User: The target is a putative transcriptional regulator from Alphaproteobacteria: MQFSPDVLNEKCGSRAVLSHVTSRWGALVLIALMDGTLRFSALRRRVGGVSERMLTQSLRLLEDDGLIERIAHQVVPPHVDYRLTPIGTDVARNVLALARCIESNLDTITRFQNARASA

The starting antibody Fv, numbered sequentially along each chain, is: VH: QVQLQQSGPRLVRPSQTLSLTCAISGDSITNSSSLWSWIRQSPSRGLEWLGRTVYDDEWENDYAVSVKSRITVNPDTSRNQFTLQLNSVTPEDTALYYCARGYLDSDSPSGDVFDYWGQGTLVTVSS VL: QSALTQPASVSGSPGQSITISCTGTSSFLFFWSDVNWYQQHPDKAPKVLLYEDSKRPSGVSSRFSGSKSGNTASLTISGLQAEDQADYHCSSFSVFTGYVFGGGTKLTVL

Predicted starting complex, target first:
Amino acid sequence: MQFSPDVLNEKCGSRAVLSHVTSRWGALVLIALMDGTLRFSALRRRVGGVSERMLTQSLRLLEDDGLIERIAHQVVPPHVDYRLTPIGTDVARNVLALARCIESNLDTITRFQNARASA
Amino acid sequence: QVQLQQSGPRLVRPSQTLSLTCAISGDSITNSSSLWSWIRQSPSRGLEWLGRTVYDDEWENDYAVSVKSRITVNPDTSRNQFTLQLNSVTPEDTALYYCARGYLDSDSPSGDVFDYWGQGTLVTVSS
Amino acid sequence: QSALTQPASVSGSPGQSITISCTGTSSFLFFWSDVNWYQQHPDKAPKVLLYEDSKRPSGVSSRFSGSKSGNTASLTISGLQAEDQADYHCSSFSVFTGYVFGGGTKLTVL
Repeated sequence: MQFSPDVLNEKCGSRAVLSHVTSRWGALVLIALMDGTLRFSALRRRVGGVSERMLTQSLRLLEDDGLIERIAHQVVPPHVDYRLTPIGTDVARNVLALARCIESNLDTITRFQNARASA
Repeated sequence: QVQLQQSGPRLVRPSQTLSLTCAISGDSITNSSSLWSWIRQSPSRGLEWLGRTVYDDEWENDYAVSVKSRITVNPDTSRNQFTLQLNSVTPEDTALYYCARGYLDSDSPSGDVFDYWGQGTLVTVSS
Repeated sequence: QSALTQPASVSGSPGQSITISCTGTSSFLFFWSDVNWYQQHPDKAPKVLLYEDSKRPSGVSSRFSGSKSGNTASLTISGLQAEDQADYHCSSFSVFTGYVFGGGTKLTVL
């Protein structure tokens, strides 16, 4: 039996992953990790505007999706690093490309939005 | 009560290195909730964040893209101070330079709030 | 040109309310953090006025309030007083750019 991932199919697992990577914090975590491995506190500083609770939730979802990996170091004091997996790197590049596409068209998008609000 | 005291030369020739020092009292440079930044101000560009350093089991630096190839922020724990080094300056680097503390705790969702600022040092880059 | 756009100047009479806007440009997306506001009197360093869009530090008058809707943050000063005459700066953080300040707004009290 052939199984094709299809984000338009509500029962496909790929739809859940897509929602995680396009969420505000999911997208920002992926983008922040493109420059390398970061521990939790450094990642929080790099993402900006996120509470520890919200960051923890986003990291759990991305880790469960296999897009990031959690590296627990056996040192004193113990700390945890995060990095993109190979699949996570591919996803992060596409999320960044999507964000840049929206940004480069934002003036046009805003004009459409303002025109409808005035109507 | 946190106070930031700046020092350094006010005239620098083009192509040389701008170097400023910020001395901290009332807080420790190794306080992991405190991010130590340099910000400059000019009439044409307004306020411009340049970079920061923070101690969190190790020193971590972050620099603005516009100056990243020329800037270094160096902590000095023995003197409880940090320095700005900006290489290869041009007249466009003429500005009023501030050091500032950014503060980030576990409950705040924000990026840093710059709650304490040095007195400012006007640096002129001119031949 | 800053990614955060503020009017260059605003003015008002004592007792009035005024609003200063801070609008993101094409890079002002949901990737930006909450907005902070700073007050700067002549020849002085900026002083934090609001953080996290609308929260006031201890010692800041309740005449200062903030809000954000879409890509625009607003600082409102009610009951305008002569000592409110200053420059006002907004700032935000983005994973793409780091910290960014608006161009600043000079408030004149007439």

What is the site like?

Reply: It is largely helical, with a basic stretch (target Arg39, Arg44, Arg45, Arg46), a loop through Gly48 and Gly49, and a hydrophobic patch (Leu28, Ile31, Ala32, Leu96, Ala99). Every structure and binding effect here comes from a model's predictions, not from measurement.

User: What about asparagine in place of heavy Pro109 and glutamate in place of light Val95?

Reply: Predicted binding is greatly reduced. The proline made a backbone hydrogen bond with target Val50, and the valine met the hydrophobic patch. Burying a charge there may be costly, but the variant cannot be placed reliably.

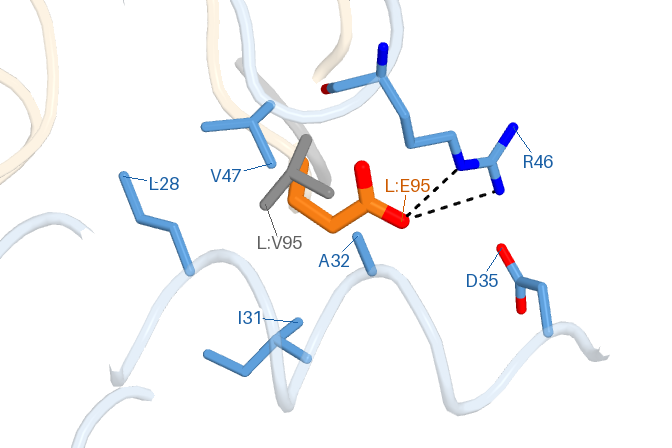
Glutamate in place of light Val95 near target Leu28, Ile31 and Ala32, with the old side chain gray, the new orange and the target blue. Here and below, any dashes link polar atoms that lie close in one sampled model; the text goes by what most predictions agree on, which may be fewer bonds.

User: Arginine in place of heavy Ser108, with lysine in place of light Phe31?

Reply: This step is expected to hurt. The serine's backbone bonded to target Arg44, and the phenylalanine rested against Ala99, a nonpolar surface that may suit lysine poorly. The new pose is uncertain.

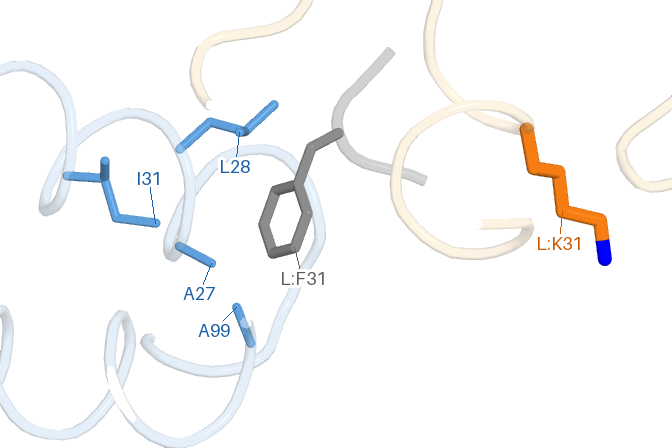
Lysine in place of light Phe31, overlaid on the earlier pose near target Leu28 and Ala99.

User: Isoleucine in place of heavy Ser110, with threonine in place of light Ser27?

Reply: Predicted binding is essentially unchanged, so the start remains the incumbent. Both positions look peripheral: heavy 110 stops grazing target Gly49, and light 27 starts grazing target Glu103.

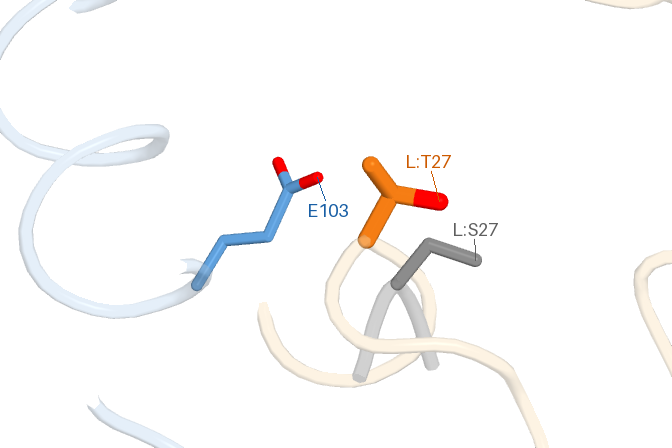
Threonine in place of light Ser27, beside target Glu103.

User: Methionine in place of heavy Leu104, serine in place of heavy Pro109 and tryptophan in place of light Phe93?

Reply: The modelled interaction gets much stronger, making this the incumbent. Tryptophan, in CDR-L3, donates a hydrogen bond to the backbone of target Arg46, which phenylalanine's ring cannot do. In CDR-H3, methionine keeps leucine's contact with target Arg44, while serine loses the Val50 bond. Heavy Asp62 also gains a salt bridge to target Arg46. No single mutation can take the credit.

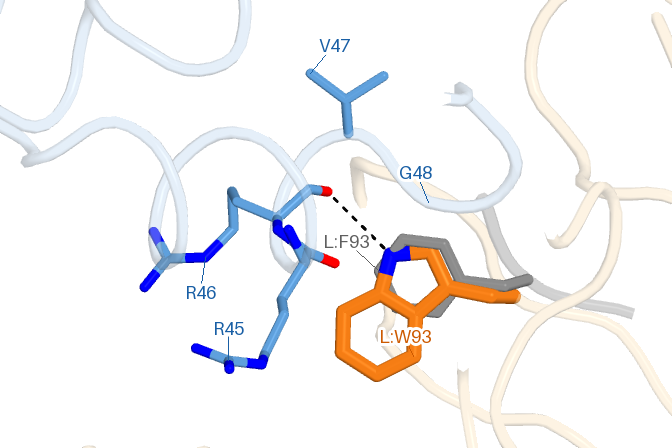
Tryptophan in place of light Phe93, beside target Arg46, Val47 and Gly48.

User: In the light chain, glutamine in place of Phe30, phenylalanine in place of Trp93 and tryptophan in place of Val95?

Reply: That scores far below the incumbent. Glutamine abandons target Ser23, Arg24 and Ala27, and light 93 loses its hydrogen bond. The new tryptophan reaches the hydrophobic patch, but the pose shifts, perhaps to accommodate its bulk.

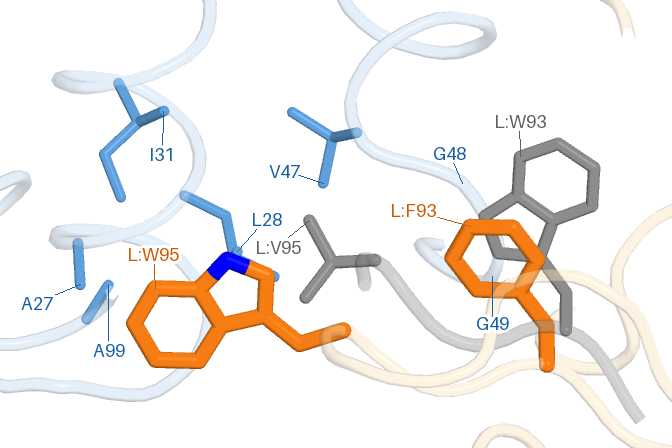
Tryptophan in place of light Val95 and phenylalanine in place of light Trp93 near target Leu28 and Gly48, with the old binder overlaid on the new pose.

User: Aspartate in place of heavy Ser109, phenylalanine in place of light Trp93 and leucine in place of light Phe96?

Reply: The combination is computed to be unfavorable. Tryptophan's bond to target Arg46 disappears, and leucine only brushes target Ile31 and Leu96, where the larger ring sat snugly. Aspartate, like serine, merely skims the target loop.

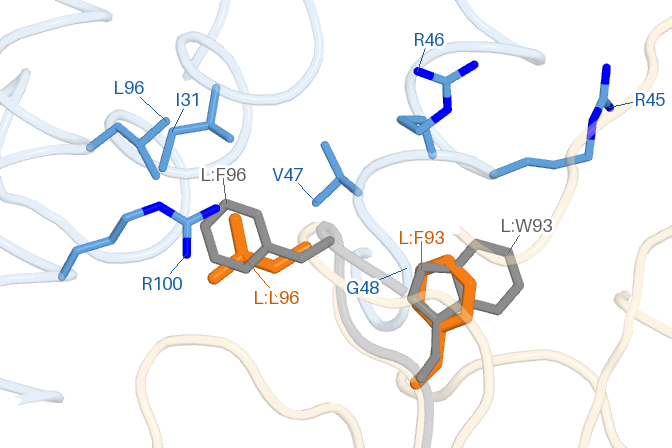
Phenylalanine in place of light Trp93 and leucine in place of light Phe96, near target Ile31, Arg46 and Leu96.

User: Tryptophan in place of heavy Asp56, with glycine in place of light Val95?

Reply: Predicted binding falls sharply, and no dependable pose emerges. The aspartate paired with target Arg45 and bonded to Ser41, while the valine covered target Ile31 and Ala32. Losing both charge pairing and nonpolar contact is a plausible cause.

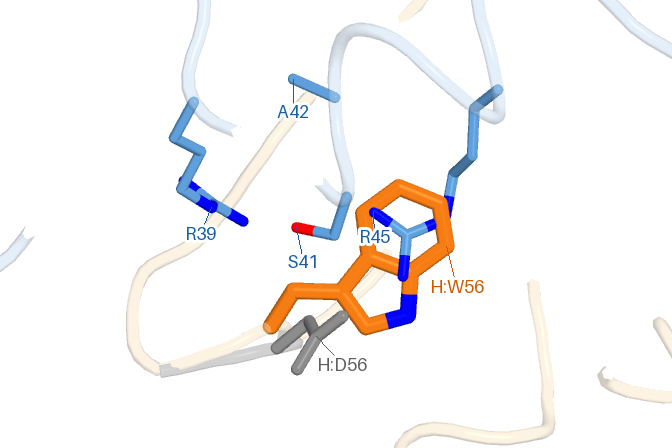
Tryptophan in place of heavy Asp56, overlaid on the earlier pose near target Arg39, Ser41 and Arg45.

User: Proline in place of heavy Ser106, with phenylalanine in place of light Val95?

Reply: Predicted binding is improved, and both mutations join the incumbent. Phenylalanine keeps valine's contacts with target Ile31 and Ala32 and adds Leu28, Arg46 and Val47, plus a backbone hydrogen bond to Arg46. Proline retains serine's backbone bonds to target Arg44 and Glu52. Fuller packing, a stiffer loop or both could be responsible.

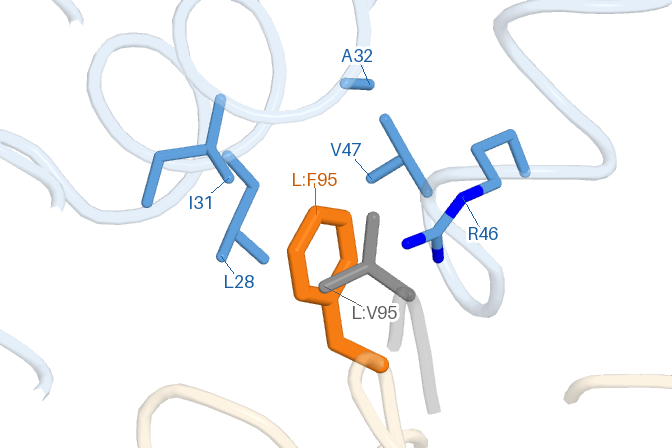
Phenylalanine in place of light Val95, among target Leu28, Ile31, Ala32, Arg46 and Val47.

User: Leucine in place of heavy Arg52, with glycine in place of heavy Asp107?

Reply: The modelled interaction gets much weaker. Leucine cannot reproduce arginine's hydrogen bond to the backbone of target Arg45, and heavy Asp56 loses its salt bridge to that residue. Heavy 107 hardly meets the target either way, though glycine might loosen CDR-H3.

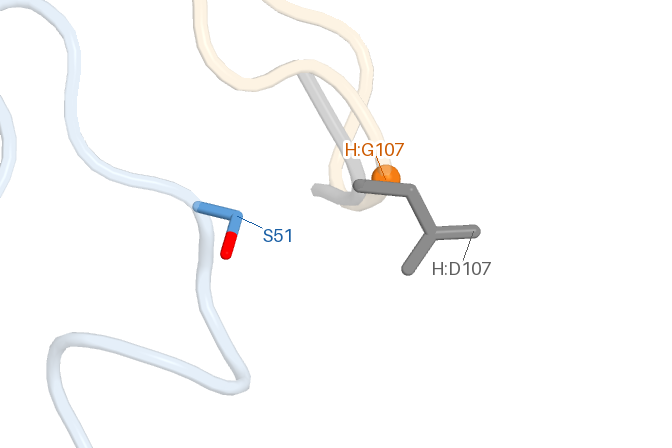
Glycine in place of heavy Asp107, near target Ser51.

User: Serine in place of heavy Pro106, phenylalanine in place of light Trp93 and leucine in place of light Phe96?

Reply: This scores below the incumbent. Serine keeps proline's contacts, but light 93 loses its bonds to the backbone of target Arg46 and Val47, and light 96 leaves target Leu96. The same light-chain pair appeared in an earlier loss, which casts suspicion on it.

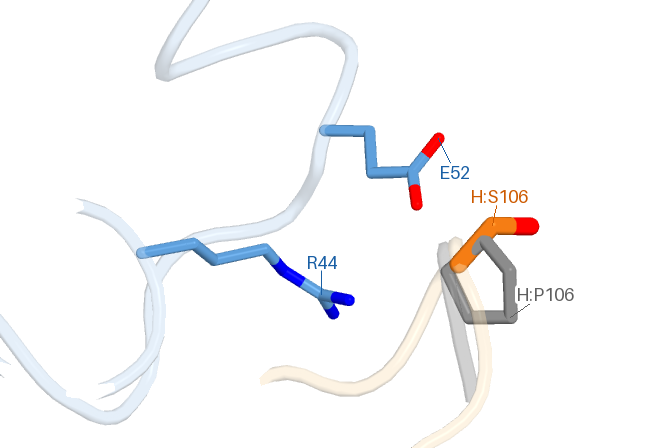
Serine in place of heavy Pro106, beside target Arg44 and Glu52.

User: Leucine in place of light Phe30, with isoleucine in place of light Phe95?

Reply: Predicted binding is about the same, and the incumbent stays. Both make fewer contacts than the rings did, but leucine still meets target Arg24, and isoleucine keeps target Ile31, Ala32 and the Arg46 bond. These aliphatic side chains apparently suffice.

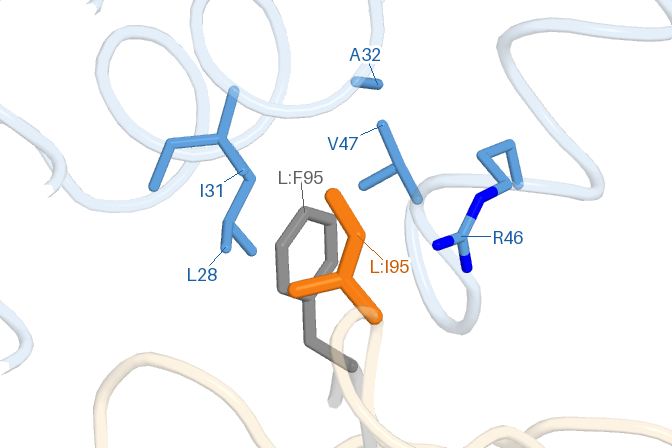
Isoleucine in place of light Phe95, near target Ile31, Ala32 and Arg46.

User: Glutamate in place of heavy Arg52, leucine in place of light Phe31 and tyrosine in place of light Phe95?

Reply: These are expected to hurt badly. The arginine bonded to target Arg45, and both rings lay on the hydrophobic patch, where tyrosine's hydroxyl may be unwelcome. Without a trustworthy pose, that remains conjecture.

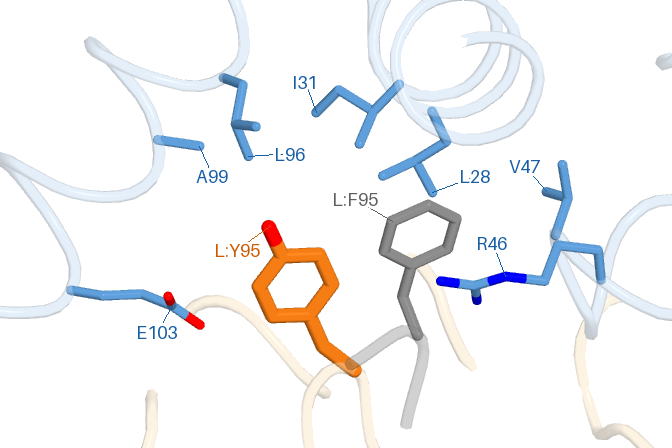
Tyrosine in place of light Phe95, overlaid on the earlier pose near target Leu28 and Ile31.

User: Serine in place of heavy Pro106, proline in place of heavy Ser109 and valine in place of light Phe95?

Reply: Together these reversions are computed to be strongly unfavorable. Heavy 106 loses its bond to target Arg44, and valine loses target Val47 and the Arg46 bond. Heavy 109 only skims the target either way, so contacts leave its role unexplained.

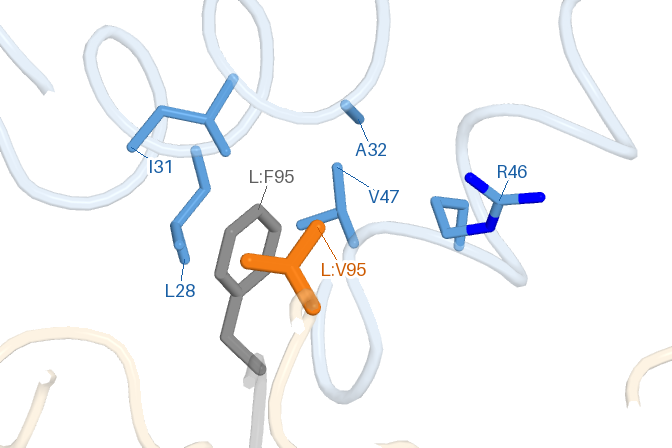
Valine in place of light Phe95, near target Ile31, Arg46 and Val47.

User: In the light chain, isoleucine in place of Leu29, leucine in place of Phe31 and arginine in place of Phe95?

Reply: Predicted binding is greatly reduced. Isoleucine sits closer to target Arg24, but light 31 gives up target Leu28, Ala99 and Glu103. Arginine leaves target Ile31 and Ala32 and bonds to the Gly48 and Gly49 backbone, probably because its charge needs polar partners.

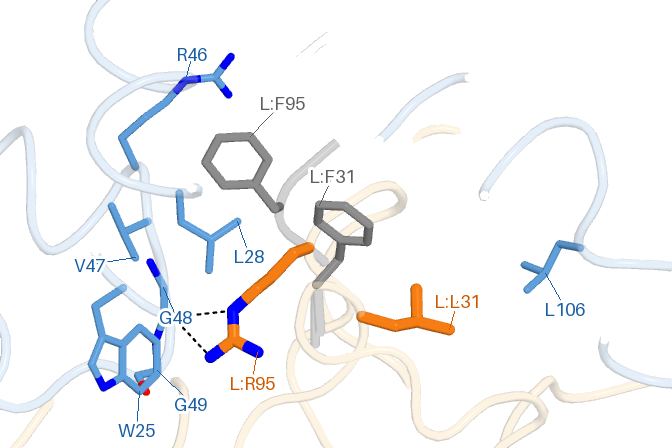
Arginine in place of light Phe95 and leucine in place of light Phe31, near target Leu28, Gly48 and Leu106.

User: Again in the light chain, phenylalanine in place of Ser33, tyrosine in place of Phe95 and arginine in place of Phe96?

Reply: The variant scores far below the incumbent. The binder repositions, tyrosine retains only target Ile31, and arginine leaves target Leu96, while light 33 stays marginal. Added polarity seems ill suited to this patch.

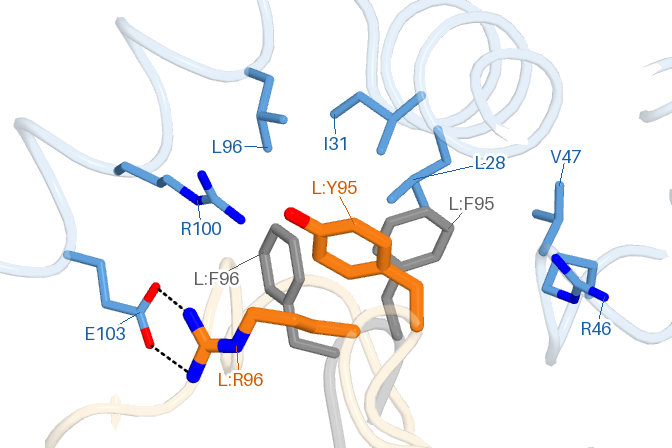
Tyrosine in place of light Phe95 and arginine in place of light Phe96, near target Ile31, Leu96 and Glu103.

User: Glutamine in place of heavy Asp56, with tyrosine in place of light Ser33?

Reply: The modelled interaction gets weaker. Neutral glutamine keeps the backbone bond to target Arg39 but loses the salt bridges to Arg39 and Arg45. Tyrosine settles on the loop that serine only grazed and bonds to target Val47, apparently without compensating.

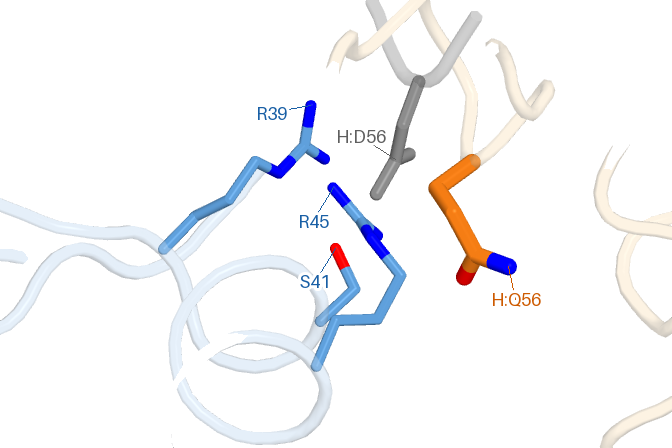
Glutamine in place of heavy Asp56, beside target Arg39, Ser41 and Arg45.

User: Which design is best overall?

Reply: The incumbent, carrying heavy Met104, Pro106 and Ser109 with light Trp93 and Phe95. It scores far above the start, with a moderately confident predicted interface.

Its sequence is: VH: QVQLQQSGPRLVRPSQTLSLTCAISGDSITNSSSLWSWIRQSPSRGLEWLGRTVYDDEWENDYAVSVKSRITVNPDTSRNQFTLQLNSVTPEDTALYYCARGYMDPDSSSGDVFDYWGQGTLVTVSS VL: QSALTQPASVSGSPGQSITISCTGTSSFLFFWSDVNWYQQHPDKAPKVLLYEDSKRPSGVSSRFSGSKSGNTASLTISGLQAEDQADYHCSSWSFFTGYVFGGGTKLTVL

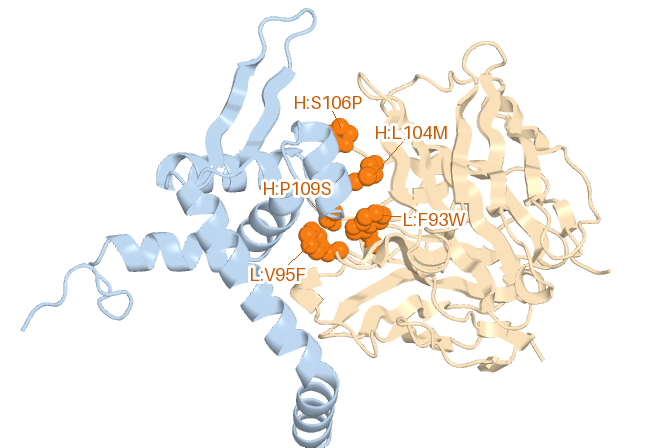
The final complex, with the target pale blue, the binder pale orange and side chains that differ from the start as orange spheres.

User: What does this target want from a binder?

Reply: The predictions favor acidic side chains at heavy 56, 57 and 60 facing target Arg39 and Arg45, arginine at heavy 52, and a CDR-H3 backbone that bonds to target Arg44 and Glu52. They also favor tryptophan at light 93, bonding to the target backbone, and large nonpolar side chains at light 30, by target Arg24, and at light 31, 95 and 96, over the hydrophobic patch. Phenylalanine suits all four, though leucine at 30 with isoleucine at 95 is tolerated.

They disfavor replacing heavy Arg52 or Asp56, removing the rings at light 31 or 96, and putting a charge, glycine, tyrosine or tryptophan at light 95. Since every step combines mutations, each preference is an inference.